Scientist: The target is NADP-dependent isocitrate dehydrogenase from Gammaproteobacteria.

Target sequence: LALGASLEDLAIKTRDAKIKVLADTLSQANKDFLDNDKSPRRKVGELDPRGSHFYLAYYWVKALAEQTGNAELNAKFEPIYIELKANKDKIVKELNDA

Starting nanobody: EVQLVESGGGLVQPGGSLRLSCAASGFTFSSYFMSWVRQAPGKGLEWIGRITTRGLPFYNPSLESLVTISRDNSKNTLYLQMNSLRAEDTATYYCARVSPGSVSRDDGMDYWGQGTTVTVSS

Modelled complex:
Amino acid sequence: LALGASLEDLAIKTRDAKIKVLADTLSQANKDFLDNDKSPRRKVGELDPRGSHFYLAYYWVKALAEQTGNAELNAKFEPIYIELKANKDKIVKELNDA
Amino acid sequence: EVQLVESGGGLVQPGGSLRLSCAASGFTFSSYFMSWVRQAPGKGLEWIGRITTRGLPFYNPSLESLVTISRDNSKNTLYLQMNSLRAEDTATYYCARVSPGSVSRDDGMDYWGQGTTVTVSS
Repeated sequence: LALGASLEDLAIKTRDAKIKVLADTLSQANKDFLDNDKSPRRKVGELDPRGSHFYLAYYWVKALAEQTGNAELNAKFEPIYIELKANKDKIVKELNDA
Repeated sequence: EVQLVESGGGLVQPGGSLRLSCAASGFTFSSYFMSWVRQAPGKGLEWIGRITTRGLPFYNPSLESLVTISRDNSKNTLYLQMNSLRAEDTATYYCARVSPGSVSRDDGMDYWGQGTTVTVSS
């Protein structure tokens, strides 16, 4: 949330449209993170801080792959999202086991 | 003039499958993300998902196991495959174009089709 507010402060109306897309997608990612209850203080034994940080990054990559605000960012993050989605459970398990 | 025409709706038994089509014209289909939305009788709009110009779909999490969105840019056609249908999937299904500049999945659908009705009943 705080990172999203900082990015919005850096966006200027016309020249930093890319930064605005980054900030807006991070805002969407924070909403998805909270809506899906990925906070580390939820269920006993399920998600520690490292796994929780992965999910925020995952939702940000997802939002960047999904948006129409900047085609370059969409193209860059689409393949990254595909890879993360395919490996999501494995990555979270490995982070929680360390 | 942008036109989106859905087809393929009808009556289907519970557990059945159905594929809906959306024929697009009046714009460069391959340059736009597309979306499916449904409205059950007496209910509000429910977003099903969207698909990028390159064919990567994004879904409403509550529906992801039941639906597959695809597109064929050479035919200017968007598809919705639905499996294991239940009575609660009875709805009018709409094809919509995602407007440029949208960073939220719930915003920025600028043109809509007339809808095609799916009824799931034994």

All structures and binding effects here are inferred by computation, not measured.

What happens in the first round, with the nanobody swaps F33W and F58R, numbering each chain sequentially?

Colleague: The pair is predicted to be severely damaging. In the starting design, our baseline, CDR1's Phe33 rests against target Glu66, Gln67, Thr68 and Asn74, and CDR2's Phe58 against target Lys62, Ala65, Glu66 and Tyr81. The variant has no reliable pose. Tryptophan may be too bulky, or arginine unwelcome beside that lysine.

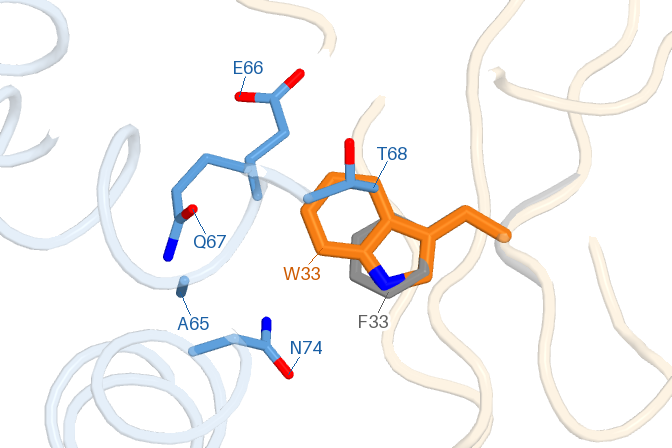
F33W overlaid on the earlier pose, with the old side chain gray, the new orange, and target residues, including Glu66 and Asn74, blue. The close-ups each come from a single predicted structure, whose polar contacts are dashed; the text counts only contacts that most of the models share.

Scientist: What about F58R with R50H and S102T?

Colleague: It underperforms badly in silico and cannot be placed with confidence. In the baseline, CDR2's Arg50 hydrogen-bonds to the backbone of target Glu66, which a shorter histidine might not reach, and CDR3's Ser102 bonds through its backbone to target Thr68. F58R is common to both rounds, but neither isolates it.

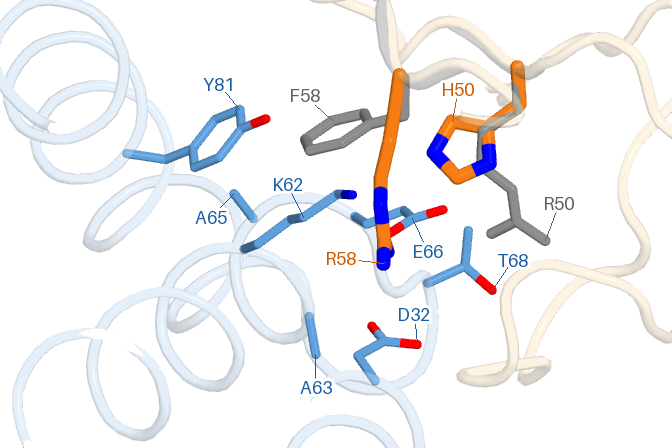
F58R and R50H on the earlier pose, near target Lys62, Glu66 and Tyr81.

Scientist: How do V103I and S104G in CDR3 fare?

Colleague: They are predicted to be advantageous and enter the baseline. Binder Val103 contacts target Val21, Asp24 and Gln67, while isoleucine trades Val21 for Thr25 on the same helix. Binder Ser104 has no steady partner, and glycine just grazes target Gln28. The larger hydrophobic group may fit better, or glycine may let the loop settle.

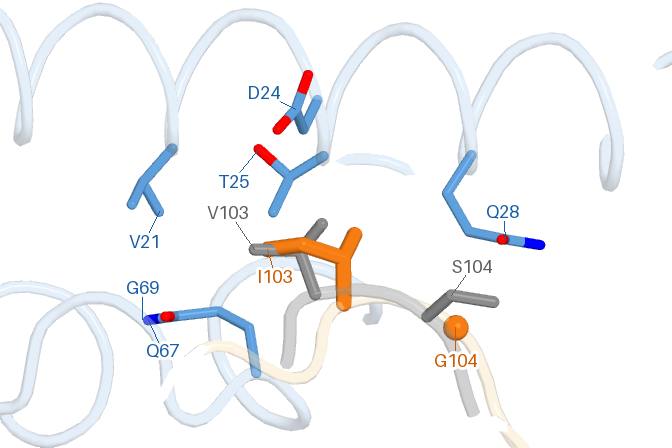
V103I and S104G beside target Val21, Asp24, Thr25, Gln28 and Gln67.

Scientist: And L56R in CDR2 with V98I in CDR3?

Colleague: The prediction is heavily damaging, so the baseline stands. Binder Leu56 lies against Glu78, Tyr81 and Ile82 on a target helix, whereas Val98 only brushes target Thr68. No dependable pose emerges, but a charge on that partly hydrophobic patch is a plausible cause, even with a glutamate nearby.

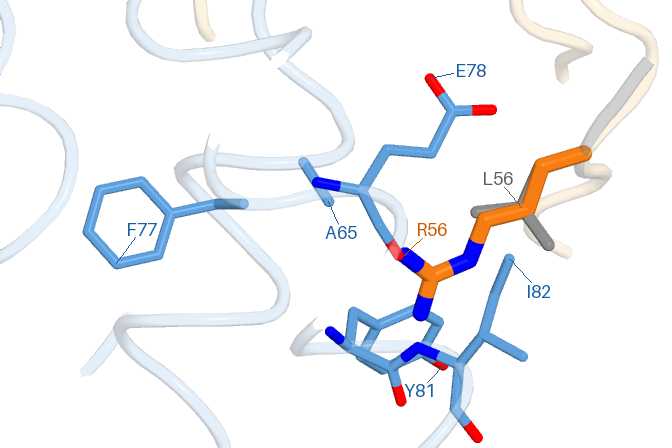
L56R superimposed on the earlier pose, by target Glu78, Tyr81 and Ile82.

Scientist: What comes of R54H, L56N and G101A?

Colleague: This variant underperforms by a wide margin in silico, and its placement is uncertain. The baseline's Arg54, in CDR2, forms a salt bridge with target Glu78, hydrogen-bonds to Asn74 and leans on Ala75. Histidine is shorter and mostly neutral, while asparagine makes binder position 56 polar. Alanine could also disturb the CDR3 backbone where Gly101 bonds to target Thr68. Any of these could contribute.

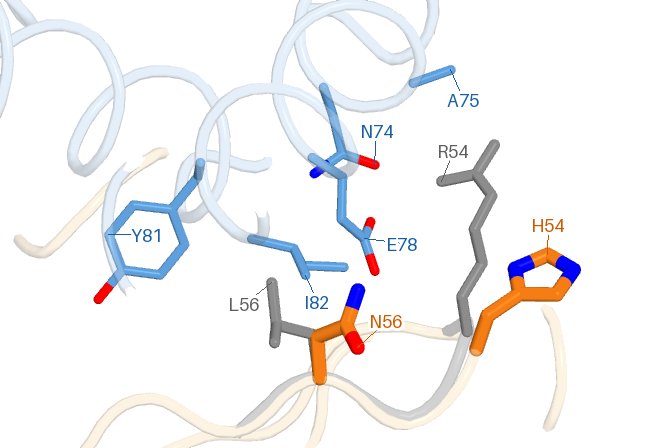
R54H and L56N on the earlier pose, with target Asn74, Glu78 and Tyr81.

Scientist: Suppose two CDR2 arginines change together, as R50G and R54N?

Colleague: That is predicted to be very damaging, with no trustworthy pose. Glycine has no side chain to reach the backbone of target Glu66, and asparagine cannot form a salt bridge with target Glu78. This acidic surface probably suits long, positive hydrogen-bond donors, though the two losses cannot be separated.

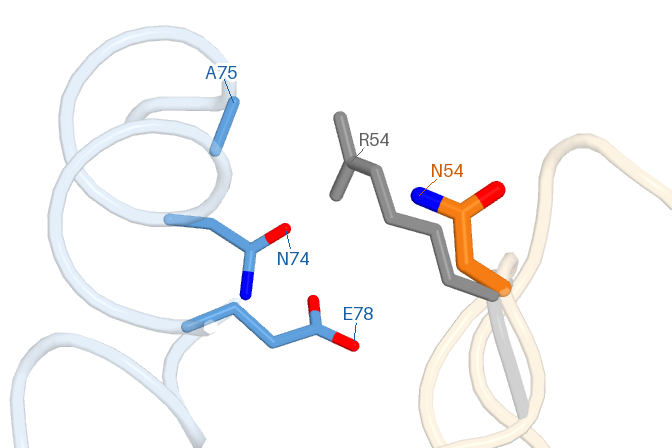
R54N laid over the earlier pose, near target Asn74, Ala75 and Glu78.

Scientist: What do S99L and P100K do in CDR3?

Colleague: They underperform in silico and are dropped. Binder position 99 keeps its backbone hydrogen bond to target Thr68, and position 100 still skims that residue, so the contacts don't explain the decline. Added bulk or the loss of proline's rigidity might make the loop's shape less favorable.

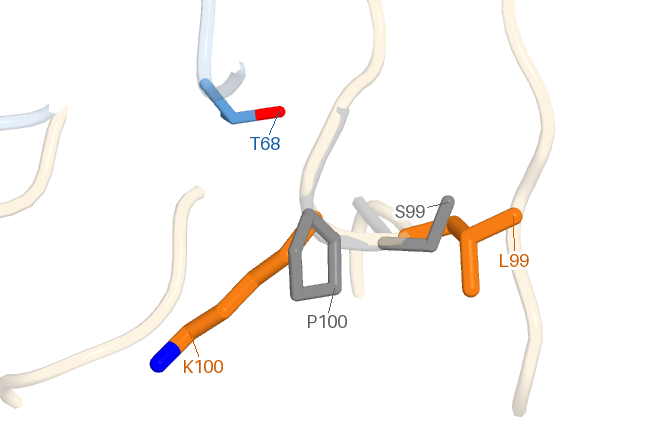
S99L and P100K next to target Thr68.

Scientist: How about F33N with V98L?

Colleague: These swaps are predicted to be strongly damaging, leaving no convincing pose. Asparagine lacks the broad ring that binder Phe33 lays against the target's Gln67 and Thr68 loop. That seems a greater loss than the marginal contact of binder Val98, although leucine could alter the base of CDR3.

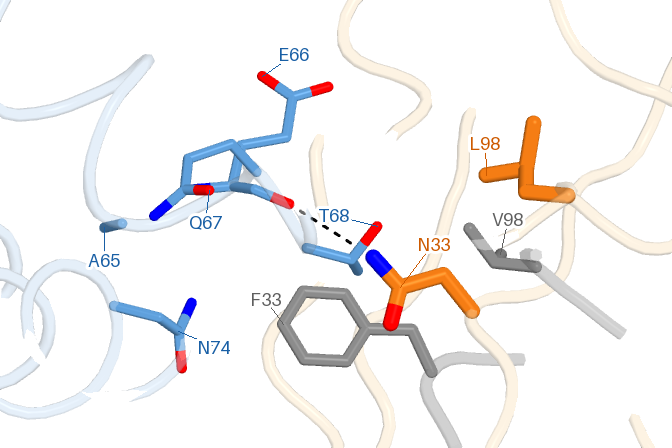
F33N and V98L with target Glu66, Gln67, Thr68 and Asn74.

Scientist: And V98I together with the reversal I103V?

Colleague: The pair underperforms in silico, so the baseline keeps Val98 and Ile103. Valine at 103 still meets target Asp24 and Thr25 but loses Gln67, hinting that isoleucine's extra carbon is useful. Binder Ile98 brushes target Thr68 just as valine does. Since a pose survives here, L56R looks the likelier culprit in its earlier pairing with V98I.

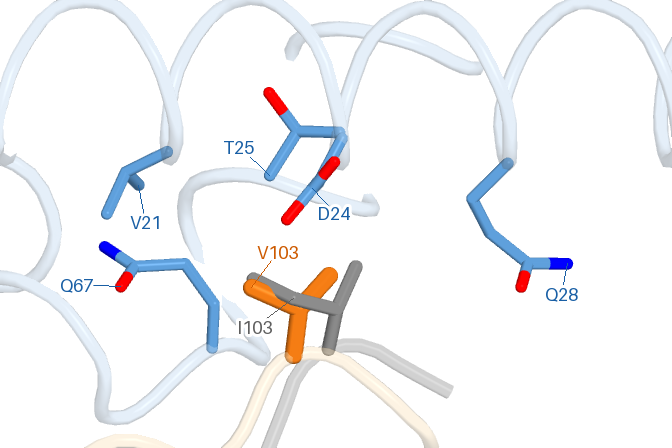
I103V facing target Asp24, Thr25 and Gln67.

Scientist: What is the result for L56R, F58L and V98D?

Colleague: Severely damaging, by prediction, and no pose is credible. Two binder residues that flank target Tyr81 change at once, with Leu56 becoming charged and Phe58 losing its ring. Aspartate adds another charge at the base of CDR3. Lost hydrophobic packing is a reasonable inference.

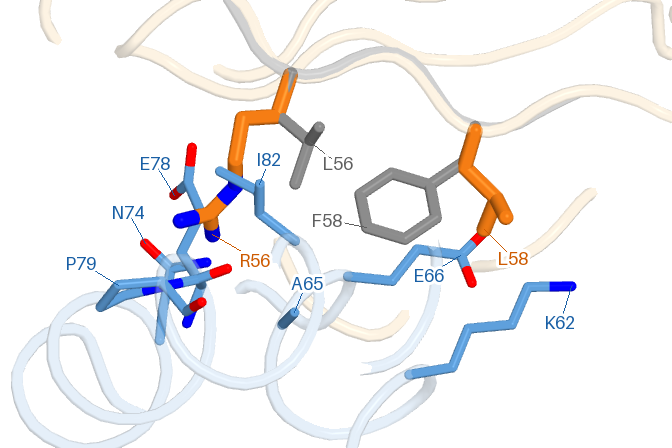
F58L and L56R on the earlier pose, near target Lys62, Glu66, Glu78 and Ile82.

Scientist: Where do R54G, G101L and I103P lead?

Colleague: To a design that greatly underperforms in silico and has no reliable placement. Glycine removes the charge that pairs with target Glu78. Leucine and proline both restrict the CDR3 backbone, which could upset its bonds to target Thr68 and its fit against Asp24 and Thr25.

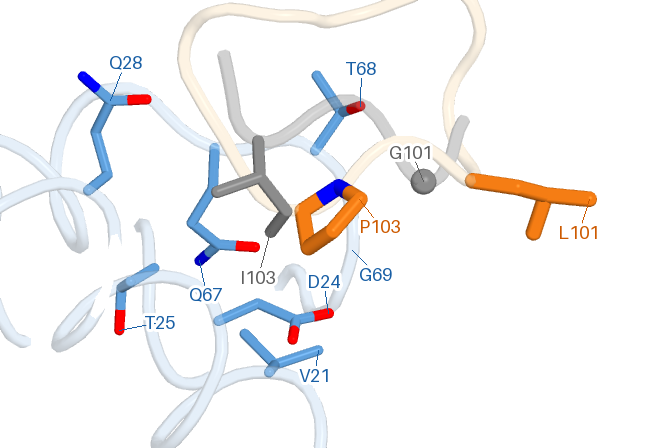
I103P and G101L overlaid on the earlier pose, by target Asp24, Thr25 and Thr68.

Scientist: What about S102N and G104D?

Colleague: They are predicted to be highly damaging. Binder Asn102 retains the backbone bonds to target Thr68, and Asp104 loses only glycine's faint contact with target Gln28. So small a change doesn't account for so large a drop. The loop may need glycine's flexibility, or a negative charge may sit poorly near the target's acidic residues.

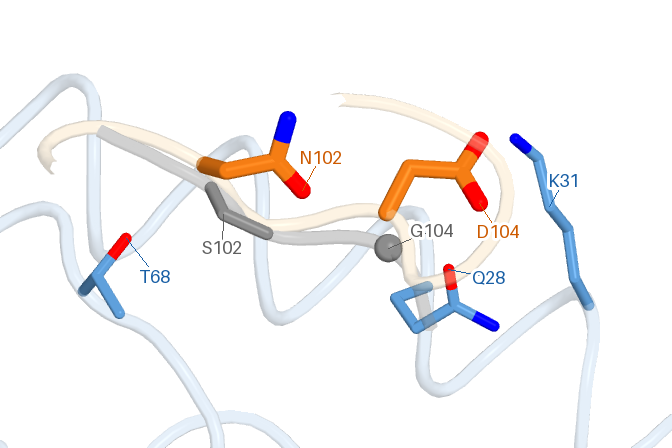
S102N and G104D with target Gln28, Lys31 and Thr68.

Scientist: How does L56Y with S102T compare?

Colleague: It is predicted to be tolerated, about level with the baseline, which stays unchanged. Binder Tyr56 covers target Glu78, Tyr81 and Ile82 as leucine does, suggesting that a ring can supply the same nonpolar surface. Binder Thr102 preserves the backbone bonds to target Thr68. That points toward R50H or F58R as the trouble in the second round.

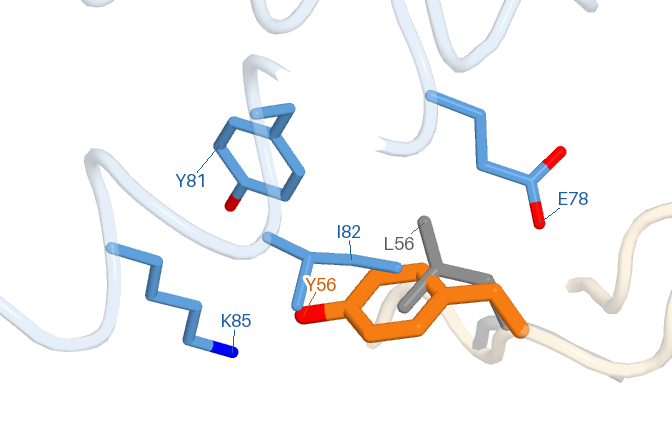
L56Y against target Glu78, Tyr81, Ile82 and Lys85.

Scientist: And T53K in CDR2 with R105P in CDR3?

Colleague: This pair outperforms in silico and is carried forward. Binder Thr53 has no stable contact, while lysine lightly touches target Ala71 and Asn74. Binder Arg105 only grazes target Glu66 at this stage, and proline grazes both Glu66 and Gln28. Such light contacts explain little. Proline may stiffen the loop helpfully, but the lysine could matter too.

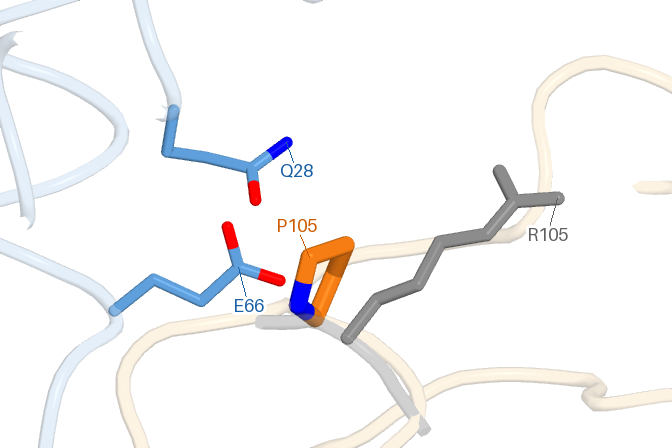
R105P near target Gln28 and Glu66.

Scientist: What follows from P57T, S99G and D107T?

Colleague: The trio is predicted to be advantageous and joins the baseline. In CDR2, Thr57 just reaches target Lys85, where proline has no steady contact. In CDR3, Gly99 keeps the backbone bond to target Thr68, and position 107 has no lasting partner before or after.

Elsewhere, binder Pro105 now nestles against target Glu66, while binder Arg50 loses its packing there and Phe33 loses target Gln67. The benefit may come indirectly from the loops resettling, and no single swap can claim it.

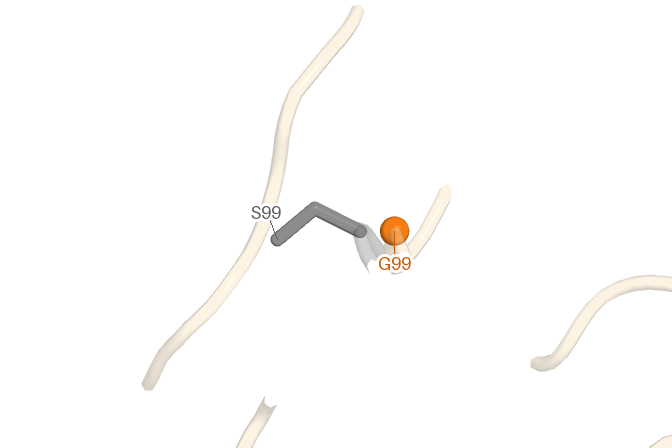
S99G, with no target residue close enough to be drawn.

Scientist: How do three histidines fare, R54H, P100H and P105H?

Colleague: They underperform in silico and are not kept. Binder His54 hydrogen-bonds to target Glu78 but gives up the salt bridge and the contacts with Asn74 and Ala75. Binder His105 merely skims target Asp32 and Glu66. There are gains, as binder His100 bonds to the backbone of target Thr68 and rests on Gly69, and binder Ile103 picks up target Gln67. Apparently these don't offset the losses.

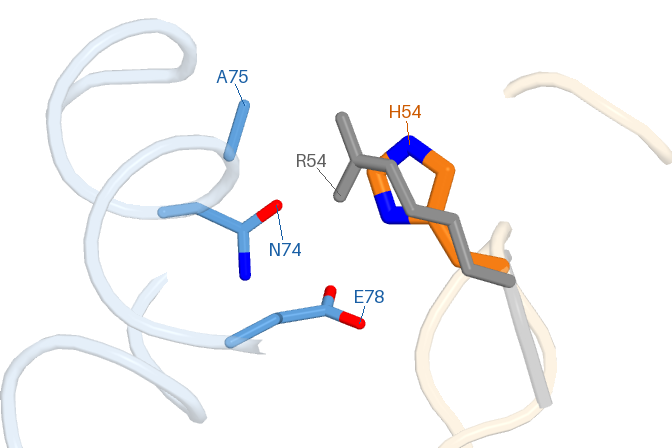
R54H beside target Asn74, Ala75 and Glu78.

Scientist: What if I103V and P105R restore two starting residues?

Colleague: That is predicted to be very damaging. Valine touches target Asp24 and Thr25, as isoleucine does, but arginine loses proline's packing against target Glu66 and finds no steady replacement. This suggests that binder Pro105 matters, although valine's smaller surface may share the blame.

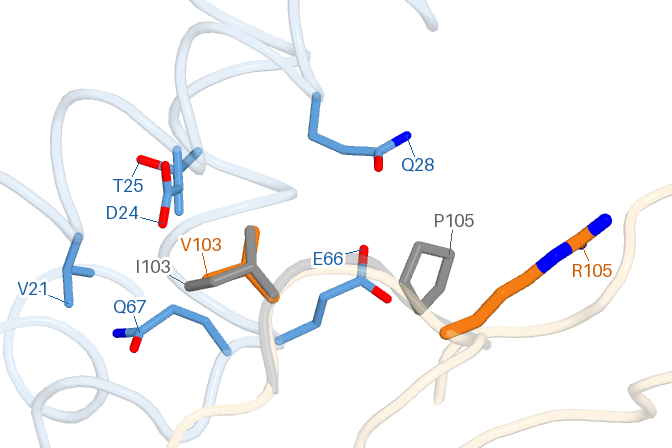
I103V and P105R with target Asp24, Thr25 and Glu66.

Scientist: And V98T with S102H?

Colleague: The variant underperforms sharply in silico, so the baseline holds. Binder Thr98 still brushes target Thr68, His102 keeps the backbone bonds to it, and Ile103 even gains target Gln67. The contacts leave the result unexplained, though either swap might destabilize the shape of CDR3.

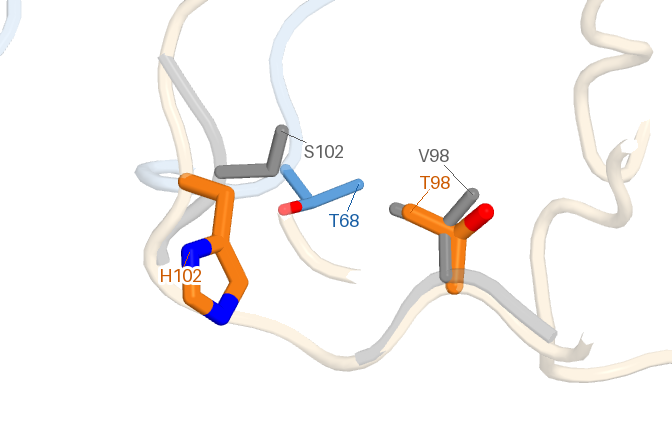
S102H and V98T around target Thr68.

Scientist: Which design is best overall?

Colleague: The one carrying T53K, P57T, S99G, V103I, S104G, R105P and D107T. It far outperforms the start in silico, and its interface is predicted with confidence.

Final sequence: EVQLVESGGGLVQPGGSLRLSCAASGFTFSSYFMSWVRQAPGKGLEWIGRITKRGLTFYNPSLESLVTISRDNSKNTLYLQMNSLRAEDTATYYCARVGPGSIGPDTGMDYWGQGTTVTVSS

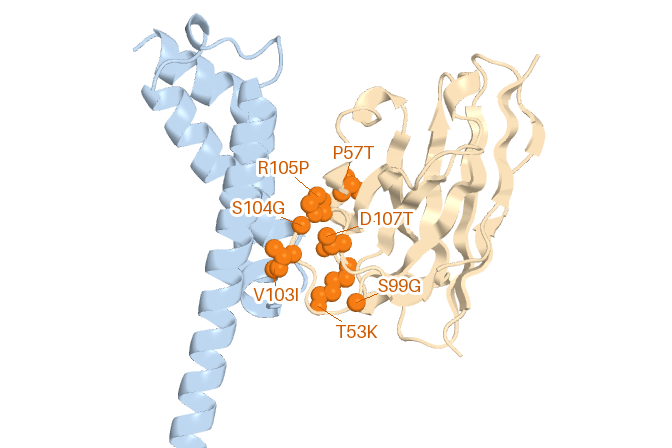
The final complex, with the target pale blue, the binder pale orange and side chains that differ from the start as orange spheres.

Scientist: So what does this target want from a binder?

Colleague: The predictions favor keeping the nanobody's Phe33 and Phe58 as aromatic surfaces around target Glu66, with leucine or tyrosine at binder position 56 against target Tyr81 and Ile82. They also favor long, positive side chains in CDR2, with Arg50 reaching the backbone of target Glu66 and Arg54 pairing with target Glu78, which also takes a hydrogen bond from binder Thr52.

In CDR3, shape appears to count most. Gly99, Gly101 and Ser102 hold target Thr68 through their backbones, and threonine is tolerated at 102. The favored loop continues with hydrophobic Ile103 on target Asp24 and Thr25, flexible Gly104, and rigid Pro105 on target Glu66.

The predictions disfavor designs that replace those phenylalanines or arginines, put arginine or asparagine at binder position 56, alter Val98, or bring asparagine or histidine to 102 or aspartate to 104. Those swaps all come in combinations, so each warning about a single position remains an inference.